# Study questions on a nanobody against the phage lambda-type head decoration protein D from Pseudovibrio

Target, head decoration protein D (possibly one domain of it): MSEKMRARDWSFLLSEASGNRSRESITMASGNSVVLAGTVIGEVTATEKFKPSPATGSDGSQVAKAILGQTVDTSGGDVDAVIVRRDAEVKKDLIVFDDSVNDDTKRAAKFEQLAASGVIVR

Starting binder, a nanobody numbered sequentially along its chain: QVQLQESGGGLVQAGGSLRLSCAASGRTSDVFAMGWFRQAPGTEREFVAAIFRISGKTYYADSVKGRFTISIDKAKNTVYLQMNSLKPEDTAVYYCAAGNILVDEPGYAYWGQGTQVTVSS

In silico complex, binder last:
């Protein structure tokens, strides 16, 4: 396994709204392997389940909406998880992208999409 | 659905200036970027400039850097292209576009009808 530095759960979070209003419980869709804490995620419109947000697509998940709070393994089925969905600031260098988000322009687009949810990457 | 209304095109002498406007209306929640492309006769449409709606970050083609400035009025959902030091090679139909990826045409789901800019010698 490469020595990729894995961020601790929630370590990307700089600030959030009071009363845990920034956080939300959701379902991570099966078939997406291990998804690391800090991964930029989007919602599949038809199922309302989340997956790593790809650079392009048409199922809705290609629009980044949130950041995964804890590492989860989706290989055994859907997994309930807690995400940062709104009104938060996060550390840029702890954010994890889907492999398809592989250049600075694609990453900037994800940051813009997250900003629409009120999730500001710093 | 988003509708884009362009204005401000016309005829101008080389060295002159022109300001294009593009107003977006309809369901703008899916619009993260707005920009301008241009197409001269016999050529492929090319990227000119773009701006992210929320952050205000801007991008320019090398051929227009320092001469063109893109800006946005968020309250009006209107993007502007200020074109200074115009050259005959800037002559083209200018298209406003809106979408979620800044430089690639496939990332722009919505397009205006185009406005002609003609720069005479």
């Amino acid at each position: 396994m490469s020595e990729k530095m894995r961020a601790r759960d929630w370590s990307f979070l700089l600030s959030e709204a009071s009363g845990n209003r920034s956080r939300e419980s959701i379902t991570m869709a099966s078939g997406n392997s291990v998804v690391l804490a800090g991964t930029v995620i989007g919602e599949v419109t038809a199922t309302e389940k989340f997956k790593p947000s790809p650079a392009t697509g048409s199922d809705g998940s290609q629009v980044a909406k949130a950041i995964l709070g804890q590492t989860v393994d989706t290989s055994g089925g859907d997994v309930d998880a807690v995400i940062v969905r709104r009104d938060a600031e996060v550390k840029k260098d702890l954010i994890v992208f889907d492999d398809s988000v592989n250049d600075d322009t694609k990453r900037a687009a994800k940051f813009e999409q997250l900003a629409a949810s009120g999730v500001i990457v710093r | 659905q988003v509708q884009l209304q362009e204005s401000g095109g016309g005829l101008v002498q080389a060295g002159g200036s022109l300001r294009l406007s593009c107003a977006a209306s309809g369901r703008t929640s899916d619009v993260f970027a707005m920009g301008w492309f241009r197409q001269a006769p016999g050529t492929e449409r090319e990227f000119v400039a773009a701006i992210f709606r929320i952050s205000g970050k801007t991008y320019y083609a090398d051929s227009v850097k320092g001469r063109f400035t893109i800006s946005i009025d968020k309250a009006k959902n209107t993007v502007y292209l200020q074109m200074n030091s115009l050259k005959p090679e800037d002559t083209a139909v200018y298209y406003c576009a809106a979408g979620n990826i800044l430089v690639d045409e496939p990332g722009y789901a919505y397009w205006g009808q185009g406005t002609q800019v003609t720069v005479s010698s």

The structures and the binding outcomes below are all computed predictions, and only experiments could confirm them.

1. Q: The first variant carries two mutations, I54M in CDR2 and V103I in CDR3. In the starting design, binder Ile54 lies against target Glu112, Ala115 and Ala116 on a helix, and its backbone hydrogen-bonds to Glu112. Binder Val103 touches target Thr105. Does exchanging both for other greasy side chains help?
A: No, the variant is inferior by the score, and the starting design remains the running best. The new side chains have no reliably predicted position, so there are no new contacts to compare. Methionine is longer and more flexible than isoleucine, which may suit the small alanines less well, but the two mutations can't be separated here.

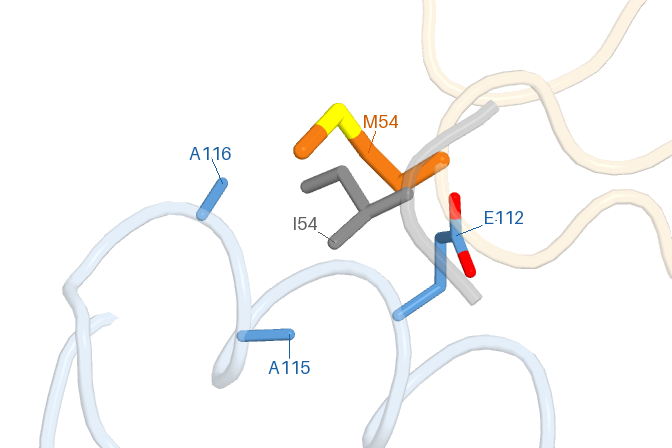
Close-up of I54M with target residues Glu112, Ala115 and Ala116; the old side chain is gray, the new one orange and the target blue. Each close-up shows one of several predicted models, with close polar atoms joined by dashes; the text goes by what most predictions agree on, which may be fewer bonds.

2. Q: R53N changes the CDR2 residue next door. Binder Arg53 makes a hydrogen bond to target Glu112 through its backbone, and its long charged side chain has no listed contact. What happens when that side chain becomes a short, neutral one?
A: Almost nothing: the variant comes out level with the running best in the prediction, so Arg53 is kept. Asn53 makes the same backbone hydrogen bond to Glu112. The likely reason is that the contact belongs to the backbone, which both residues have.

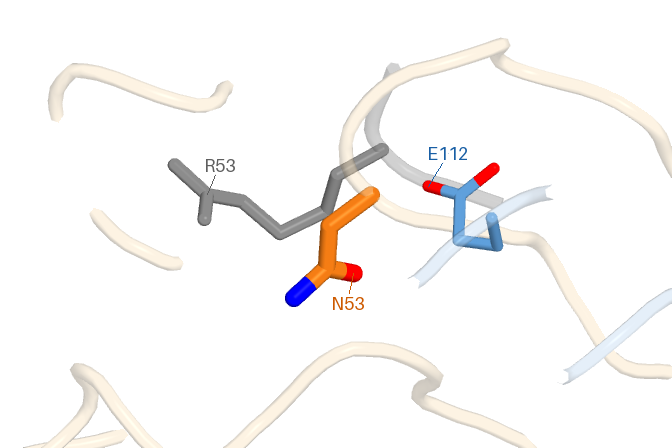
Close-up of R53N with target residue Glu112.

3. Q: Next come two CDR2 mutations together, F52L and I54S. Binder Phe52 packs against target Ala108, Ala109 and Glu112, while Ile54 covers Glu112, Ala115 and Ala116. Can this stretch of helix be held by a smaller greasy residue and a small polar one?
A: The pair is predicted to destabilize the complex, and the running best is unchanged. The variant's placement is too uncertain for its contacts to be read. Both mutations remove bulk from the helix-facing surface, a plausible cause, though this trial can't say which matters more.

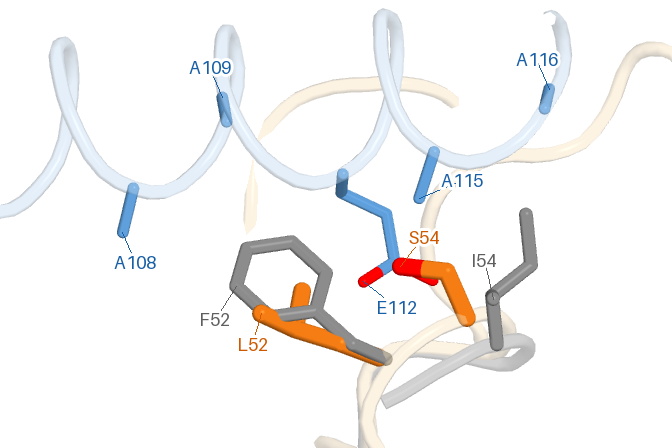
Close-up of F52L and I54S, laid onto the earlier design's pose, with target residues Ala108, Ala109, Glu112, Ala115 and Ala116.

4. Q: I54S now appears alone. Binder Ile54 still has its backbone bond to target Glu112 and its greasy contact with Glu112, Ala115 and Ala116. Is serine tolerable here when Phe52 stays in place?
A: It is not; this single mutation is inferior by the score, and Ile54 stays. No dependable contacts are predicted for Ser54. Since nothing else changes, the loss belongs to this position, probably because serine is too small and polar to replace isoleucine beside the two alanines.

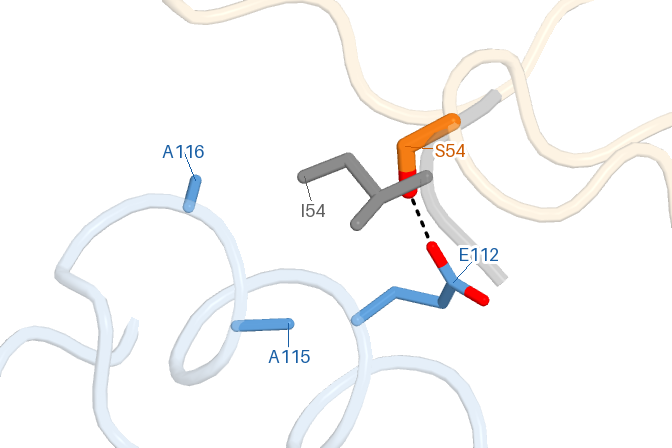
Close-up of I54S with target residues Glu112, Ala115 and Ala116.

5. Q: F52L returns, this time with I54Y. Binder Phe52 rests on target Ala108, Ala109 and Glu112, and Ile54 on Glu112, Ala115 and Ala116. Could an aromatic ring at 54 make up for the one removed at 52?
A: The variant comes out behind in the prediction, so both original residues remain. Where the new side chains settle is unclear. Tyrosine is much larger than isoleucine and may not fit the same space, but the loss of the Phe52 ring could equally be responsible.

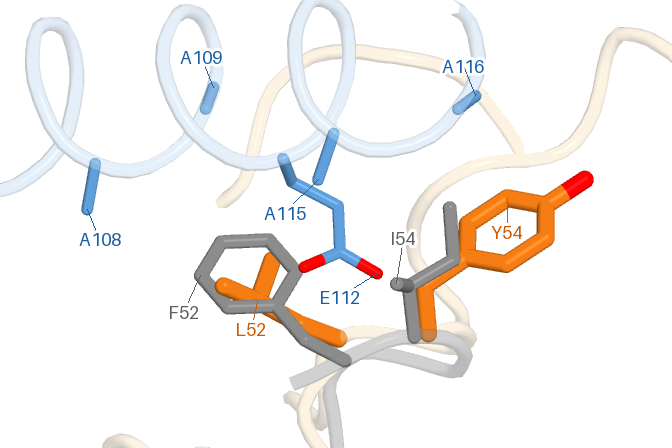
Close-up of F52L and I54Y with target residues Ala108, Ala109, Glu112, Ala115 and Ala116.

6. Q: This variant joins F32Y in CDR1 to F52G in CDR2. Binder Phe32 packs on target Val63, Glu112, Gln113 and Ala116; binder Phe52 packs on Ala108, Ala109 and Glu112. What follows from adding a hydroxyl to one ring and deleting the other?
A: Together they are predicted to destabilize the complex, and neither is carried forward. The predicted arrangement is not firm enough to show replacement contacts. Glycine has no side chain with which to cover the helix, so F52G is the likelier culprit, but F32Y is not judged separately here.

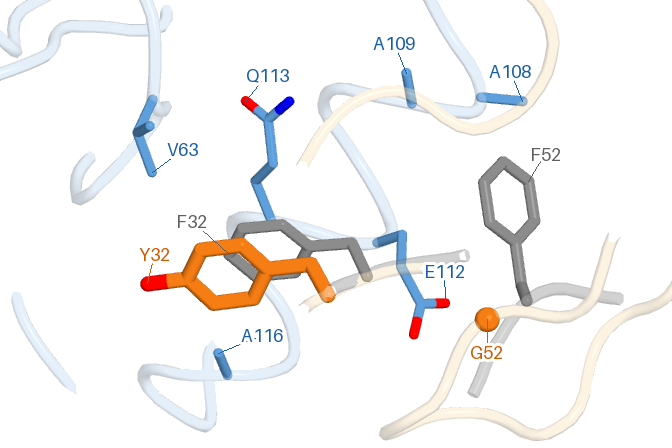
Close-up of F32Y and F52G with target residues Val63, Ala108, Ala109, Glu112, Gln113 and Ala116.

7. Q: I54V and V103T are both modest in size. Binder Ile54 contacts target Glu112, Ala115 and Ala116, and binder Val103 contacts Thr105. Does trimming one residue and making the other more polar keep the interface intact?
A: By the score this variant is inferior, and the running best holds. Neither new residue is confidently placed. Valine is one carbon smaller than isoleucine and threonine is more polar than valine, so either could weaken greasy contact; the trial doesn't tell them apart.

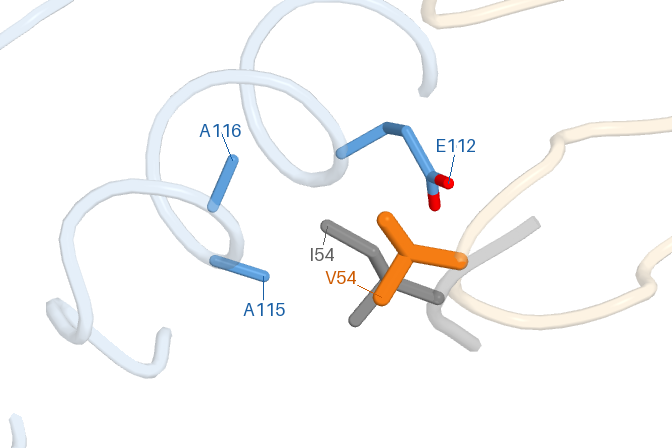
Close-up of I54V with target residues Glu112, Ala115 and Ala116.

8. Q: F52Y is a single mutation that keeps the aromatic ring and adds a hydroxyl. Binder Phe52 sits against target Ala108, Ala109 and Glu112. Is the ring alone enough?
A: Apparently not, as the variant comes out behind in the prediction and Phe52 is retained. Tyr52 has no trustworthy contacts to compare. One inference is that the added polar group is poorly accommodated near the alanines.

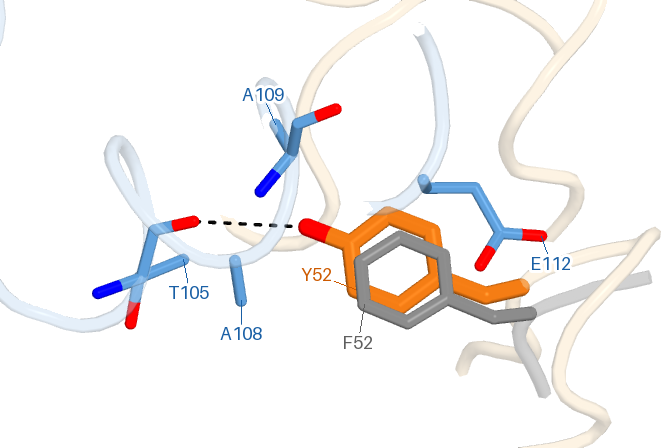
Close-up of F52Y with target residues Thr105, Ala108, Ala109 and Glu112.

9. Q: F32L and I54R are introduced together. Binder Phe32 touches target Val63, Glu112, Gln113 and Ala116, and Ile54 touches Glu112, Ala115 and Ala116. Would a positive charge near the acidic Glu112 repay the loss of a ring and a greasy side chain?
A: It doesn't appear to: the pair is predicted to destabilize the complex, and the design is left as it was. No firm position emerges for either new residue. Arginine's charge may be costly beside alanines, although losing the Phe32 ring may also contribute.

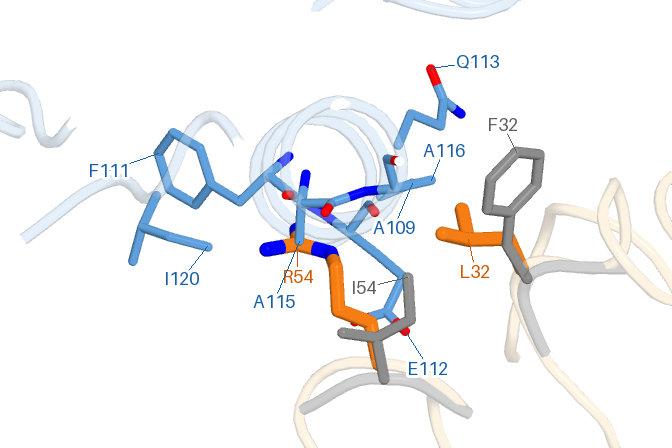
Close-up of F32L and I54R, laid onto the earlier design's pose, with target residues Ala109, Phe111, Glu112, Gln113, Ala115, Ala116 and Ile120.

10. Q: I54H and S55N alter neighboring CDR2 residues. Binder Ile54 packs on target Glu112, Ala115 and Ala116. Binder Ser55 hydrogen-bonds to Glu112 through both its backbone and its side chain. Can two polar replacements preserve this?
A: The variant is inferior by the score, so Ile54 and Ser55 stay. Its contacts can't be read with confidence. Histidine is more polar than isoleucine, and asparagine is bulkier than serine; either change might disturb the fit, and their effects remain mixed.

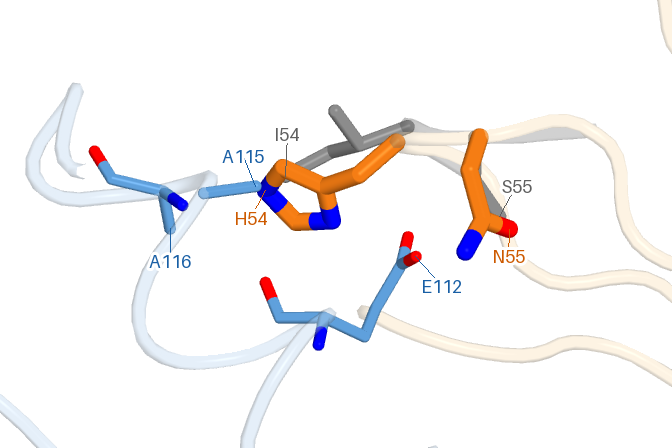
Close-up of I54H and S55N, laid onto the earlier design's pose, with target residues Glu112, Ala115 and Ala116.

11. Q: R53S is combined with I54V. Binder Arg53 contributes a backbone hydrogen bond to target Glu112; Ile54 adds another and packs on Glu112, Ala115 and Ala116. Does this pair of smaller side chains hold on?
A: It comes out behind in the prediction, and the running best is kept. The new pose is again uncertain. Because R53N alone is neutral, the shortened residue at 54 is the more natural suspect, but serine at 53 is never tested by itself.

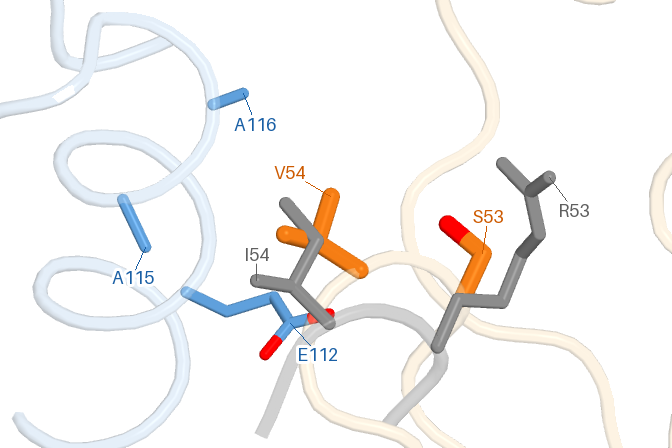
Close-up of R53S and I54V with target residues Glu112, Ala115 and Ala116.

12. Q: F52N swaps the CDR2 ring for a small polar amide. Binder Phe52 covers target Ala108, Ala109 and Glu112. Can asparagine do the job?
A: The mutation is predicted to destabilize the complex, and Phe52 remains. Asn52 shows no settled contacts. Acting alone, the mutation points to a need for greasy bulk, which asparagine lacks.

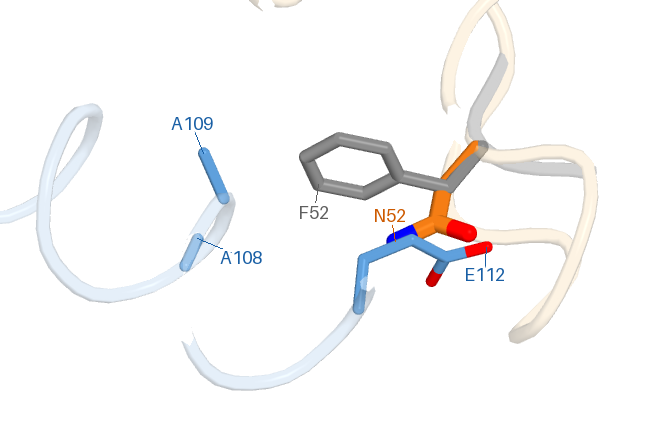
Close-up of F52N, laid onto the earlier design's pose, with target residues Ala108, Ala109 and Glu112.

13. Q: F52V shrinks the CDR2 residue while I101F enlarges one in CDR3. Binder Phe52 packs on target Ala108, Ala109 and Glu112, and binder Ile101 on Thr56 in a loop. Can the aromatic ring move from one loop to the other?
A: By the score the variant is inferior, and both mutations are dropped. Neither side chain can be located reliably. Valine covers less surface than phenylalanine, a likely handicap, but whether Phe101 helps or harms stays hidden.

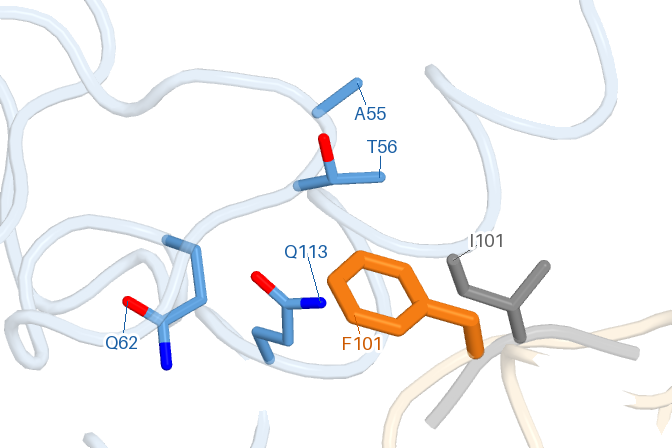
Close-up of I101F, laid onto the earlier design's pose, with target residues Ala55, Thr56, Gln62 and Gln113.

14. Q: F52S tests another small residue on its own. Binder Phe52 is still the one resting on target Ala108, Ala109 and Glu112. How does serine fare?
A: It comes out behind in the prediction, leaving Phe52 in place. Again, no new contact can be trusted. Serine is both smaller and more polar than phenylalanine, which probably leaves the alanines poorly covered.

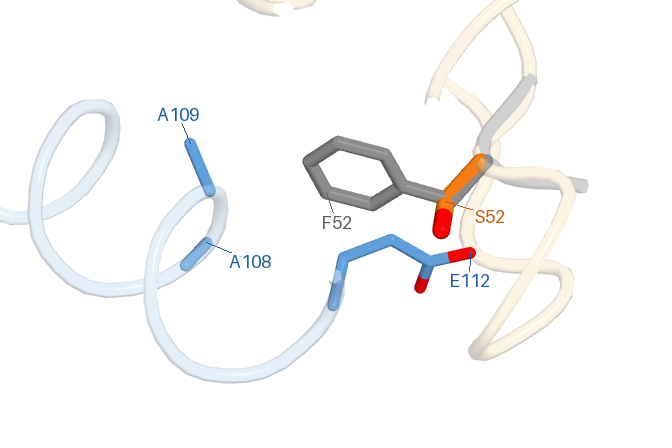
Close-up of F52S, laid onto the earlier design's pose, with target residues Ala108, Ala109 and Glu112.

15. Q: I101L and P106E both fall in CDR3. Binder Ile101 touches target Thr56, while binder Pro106 has no steady contact with the target. What do a reshaped greasy residue and a new negative charge do?
A: The pair is predicted to stabilize the complex and becomes the running best. Leu101 now contacts target Lys106 instead of Thr56, Glu106 gains no steady contact, and Phe32 loses its contact with Ala116. These changes don't clearly explain the gain, and the credit can't be divided.

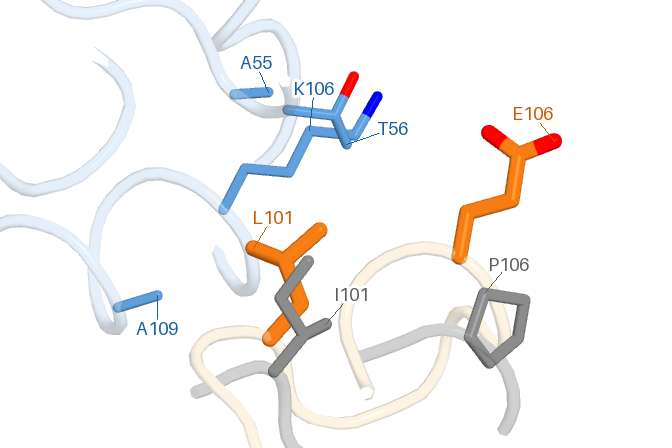
Close-up of I101L and P106E with target residues Ala55, Thr56, Lys106 and Ala109.

16. Q: Starting from that new running best, I54W and L101S are made together. Binder Ile54 packs on target Glu112, Ala115 and Ala116, and binder Leu101 packs on Lys106. Can a very large ring offset a shortened CDR3 residue?
A: The variant is far inferior by the score, and neither mutation is kept. The prediction settles on no clear contacts for it. Tryptophan may be too bulky for the place isoleucine fills, while serine gives up Leu101's greasy surface; their shares in the large loss are unknown.

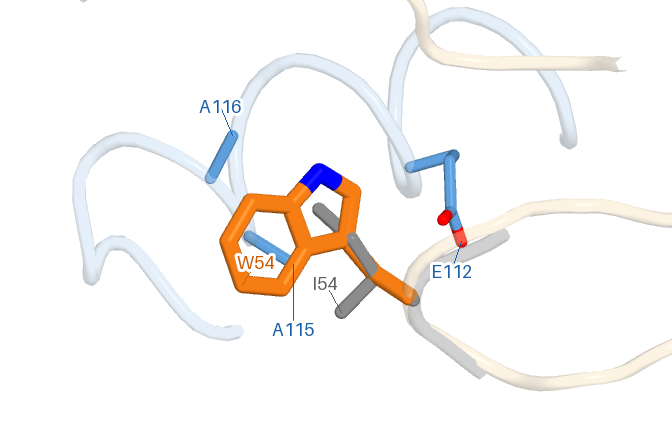
Close-up of I54W with target residues Glu112, Ala115 and Ala116.

17. Q: L102I exchanges one CDR3 residue for another with the same atoms arranged differently. Binder Leu102 packs on target Thr105. Can so small a change matter?
A: It comes out far ahead in the prediction and is carried forward. Yet Ile102 packs on the same Thr105, so the contacts don't explain the size of the gain. As a single mutation, it does earn the credit by itself.

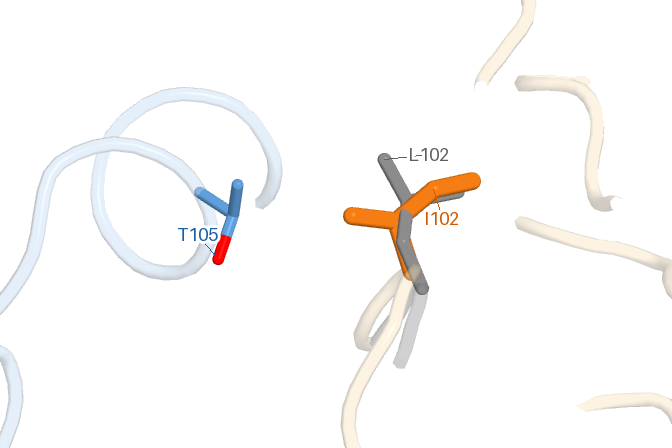
Close-up of L102I with target residue Thr105.

18. Q: F32Y returns, now with N100H in CDR3. In the running best, binder Phe32 packs on target Val63, Glu112 and Gln113, and binder Asn100 makes a backbone hydrogen bond to Gln113. What do a hydroxyl and a larger, ring-bearing side chain bring?
A: The variant is superior by the score and becomes the running best. His100 keeps the backbone bond, adds a side-chain hydrogen bond to the backbone of target Ala55, and packs on Gln62, Val63 and Gln113. Tyr32 keeps Val63 and Gln113 but loses Glu112, and Leu101 loses Lys106. The new His100 contacts plausibly outweigh those losses, though the mutations are not tested apart.

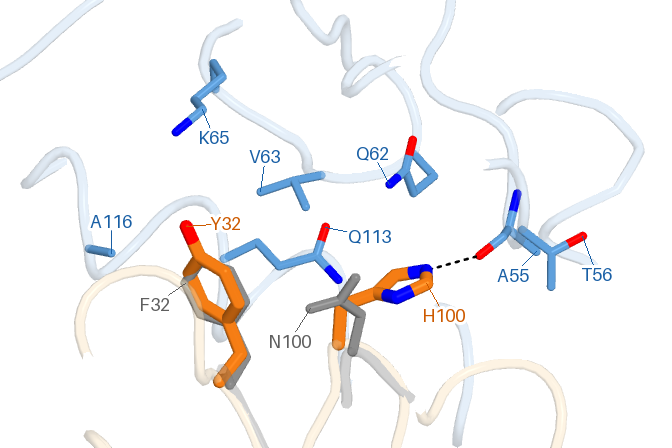
Close-up of F32Y and N100H with target residues Ala55, Thr56, Gln62, Val63, Lys65, Gln113 and Ala116.

The last variant is the overall best, predicted to be far ahead of the starting design, and carries F32Y, N100H, I101L, L102I and P106E: QVQLQESGGGLVQAGGSLRLSCAASGRTSDVYAMGWFRQAPGTEREFVAAIFRISGKTYYADSVKGRFTISIDKAKNTVYLQMNSLKPEDTAVYYCAAGHLIVDEEGYAYWGQGTQVTVSS

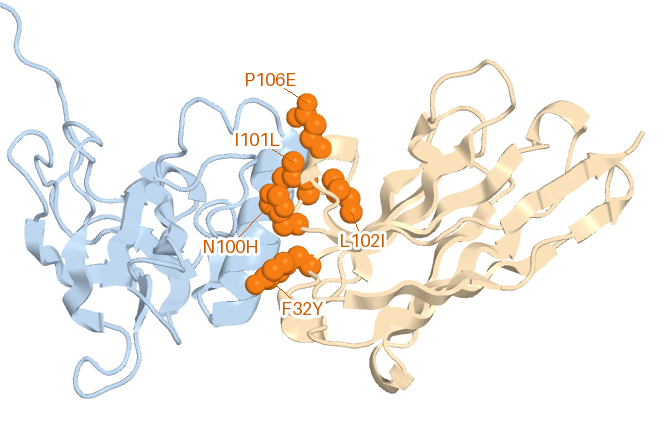
The whole final complex, with the target pale blue, the binder pale orange and the side chains that differ from the start shown as orange spheres.

**What this target wants from a binder**

The predictions favor a greasy CDR2 surface against the target helix that holds Ala108, Ala109, Glu112, Ala115 and Ala116. At binder position 52 they favor phenylalanine: tyrosine, asparagine and serine each lose alone, and leucine, glycine and valine lose in company. At 54 they favor isoleucine. Serine fails there alone; smaller, larger, polar and charged replacements also fail, but always beside another mutation. Position 53 tolerates asparagine, consistent with a backbone contact. Ser55 is worth keeping for its bonds to Glu112, although its only replacement is tested in a pair.

In CDR3, isoleucine at 102 has the clearest support, even if its contacts don't show why. Histidine at 100 looks useful for reaching the loop around Ala55, Gln62 and Val63, and an aromatic residue at 32 suits the neighboring surface, with tyrosine acceptable in the final setting. Leucine at 101 and glutamate at 106 come as a winning pair, so neither has proven value alone. Val103 touches Thr105, and its two replacements lose only in pairs.

What the predictions advise against is trimming or adding polarity at 52, and putting serine at 54. One caution remains untested: binder Asp104 lies close to target Asp103, and like charges repel, so more negative charge there looks unwise.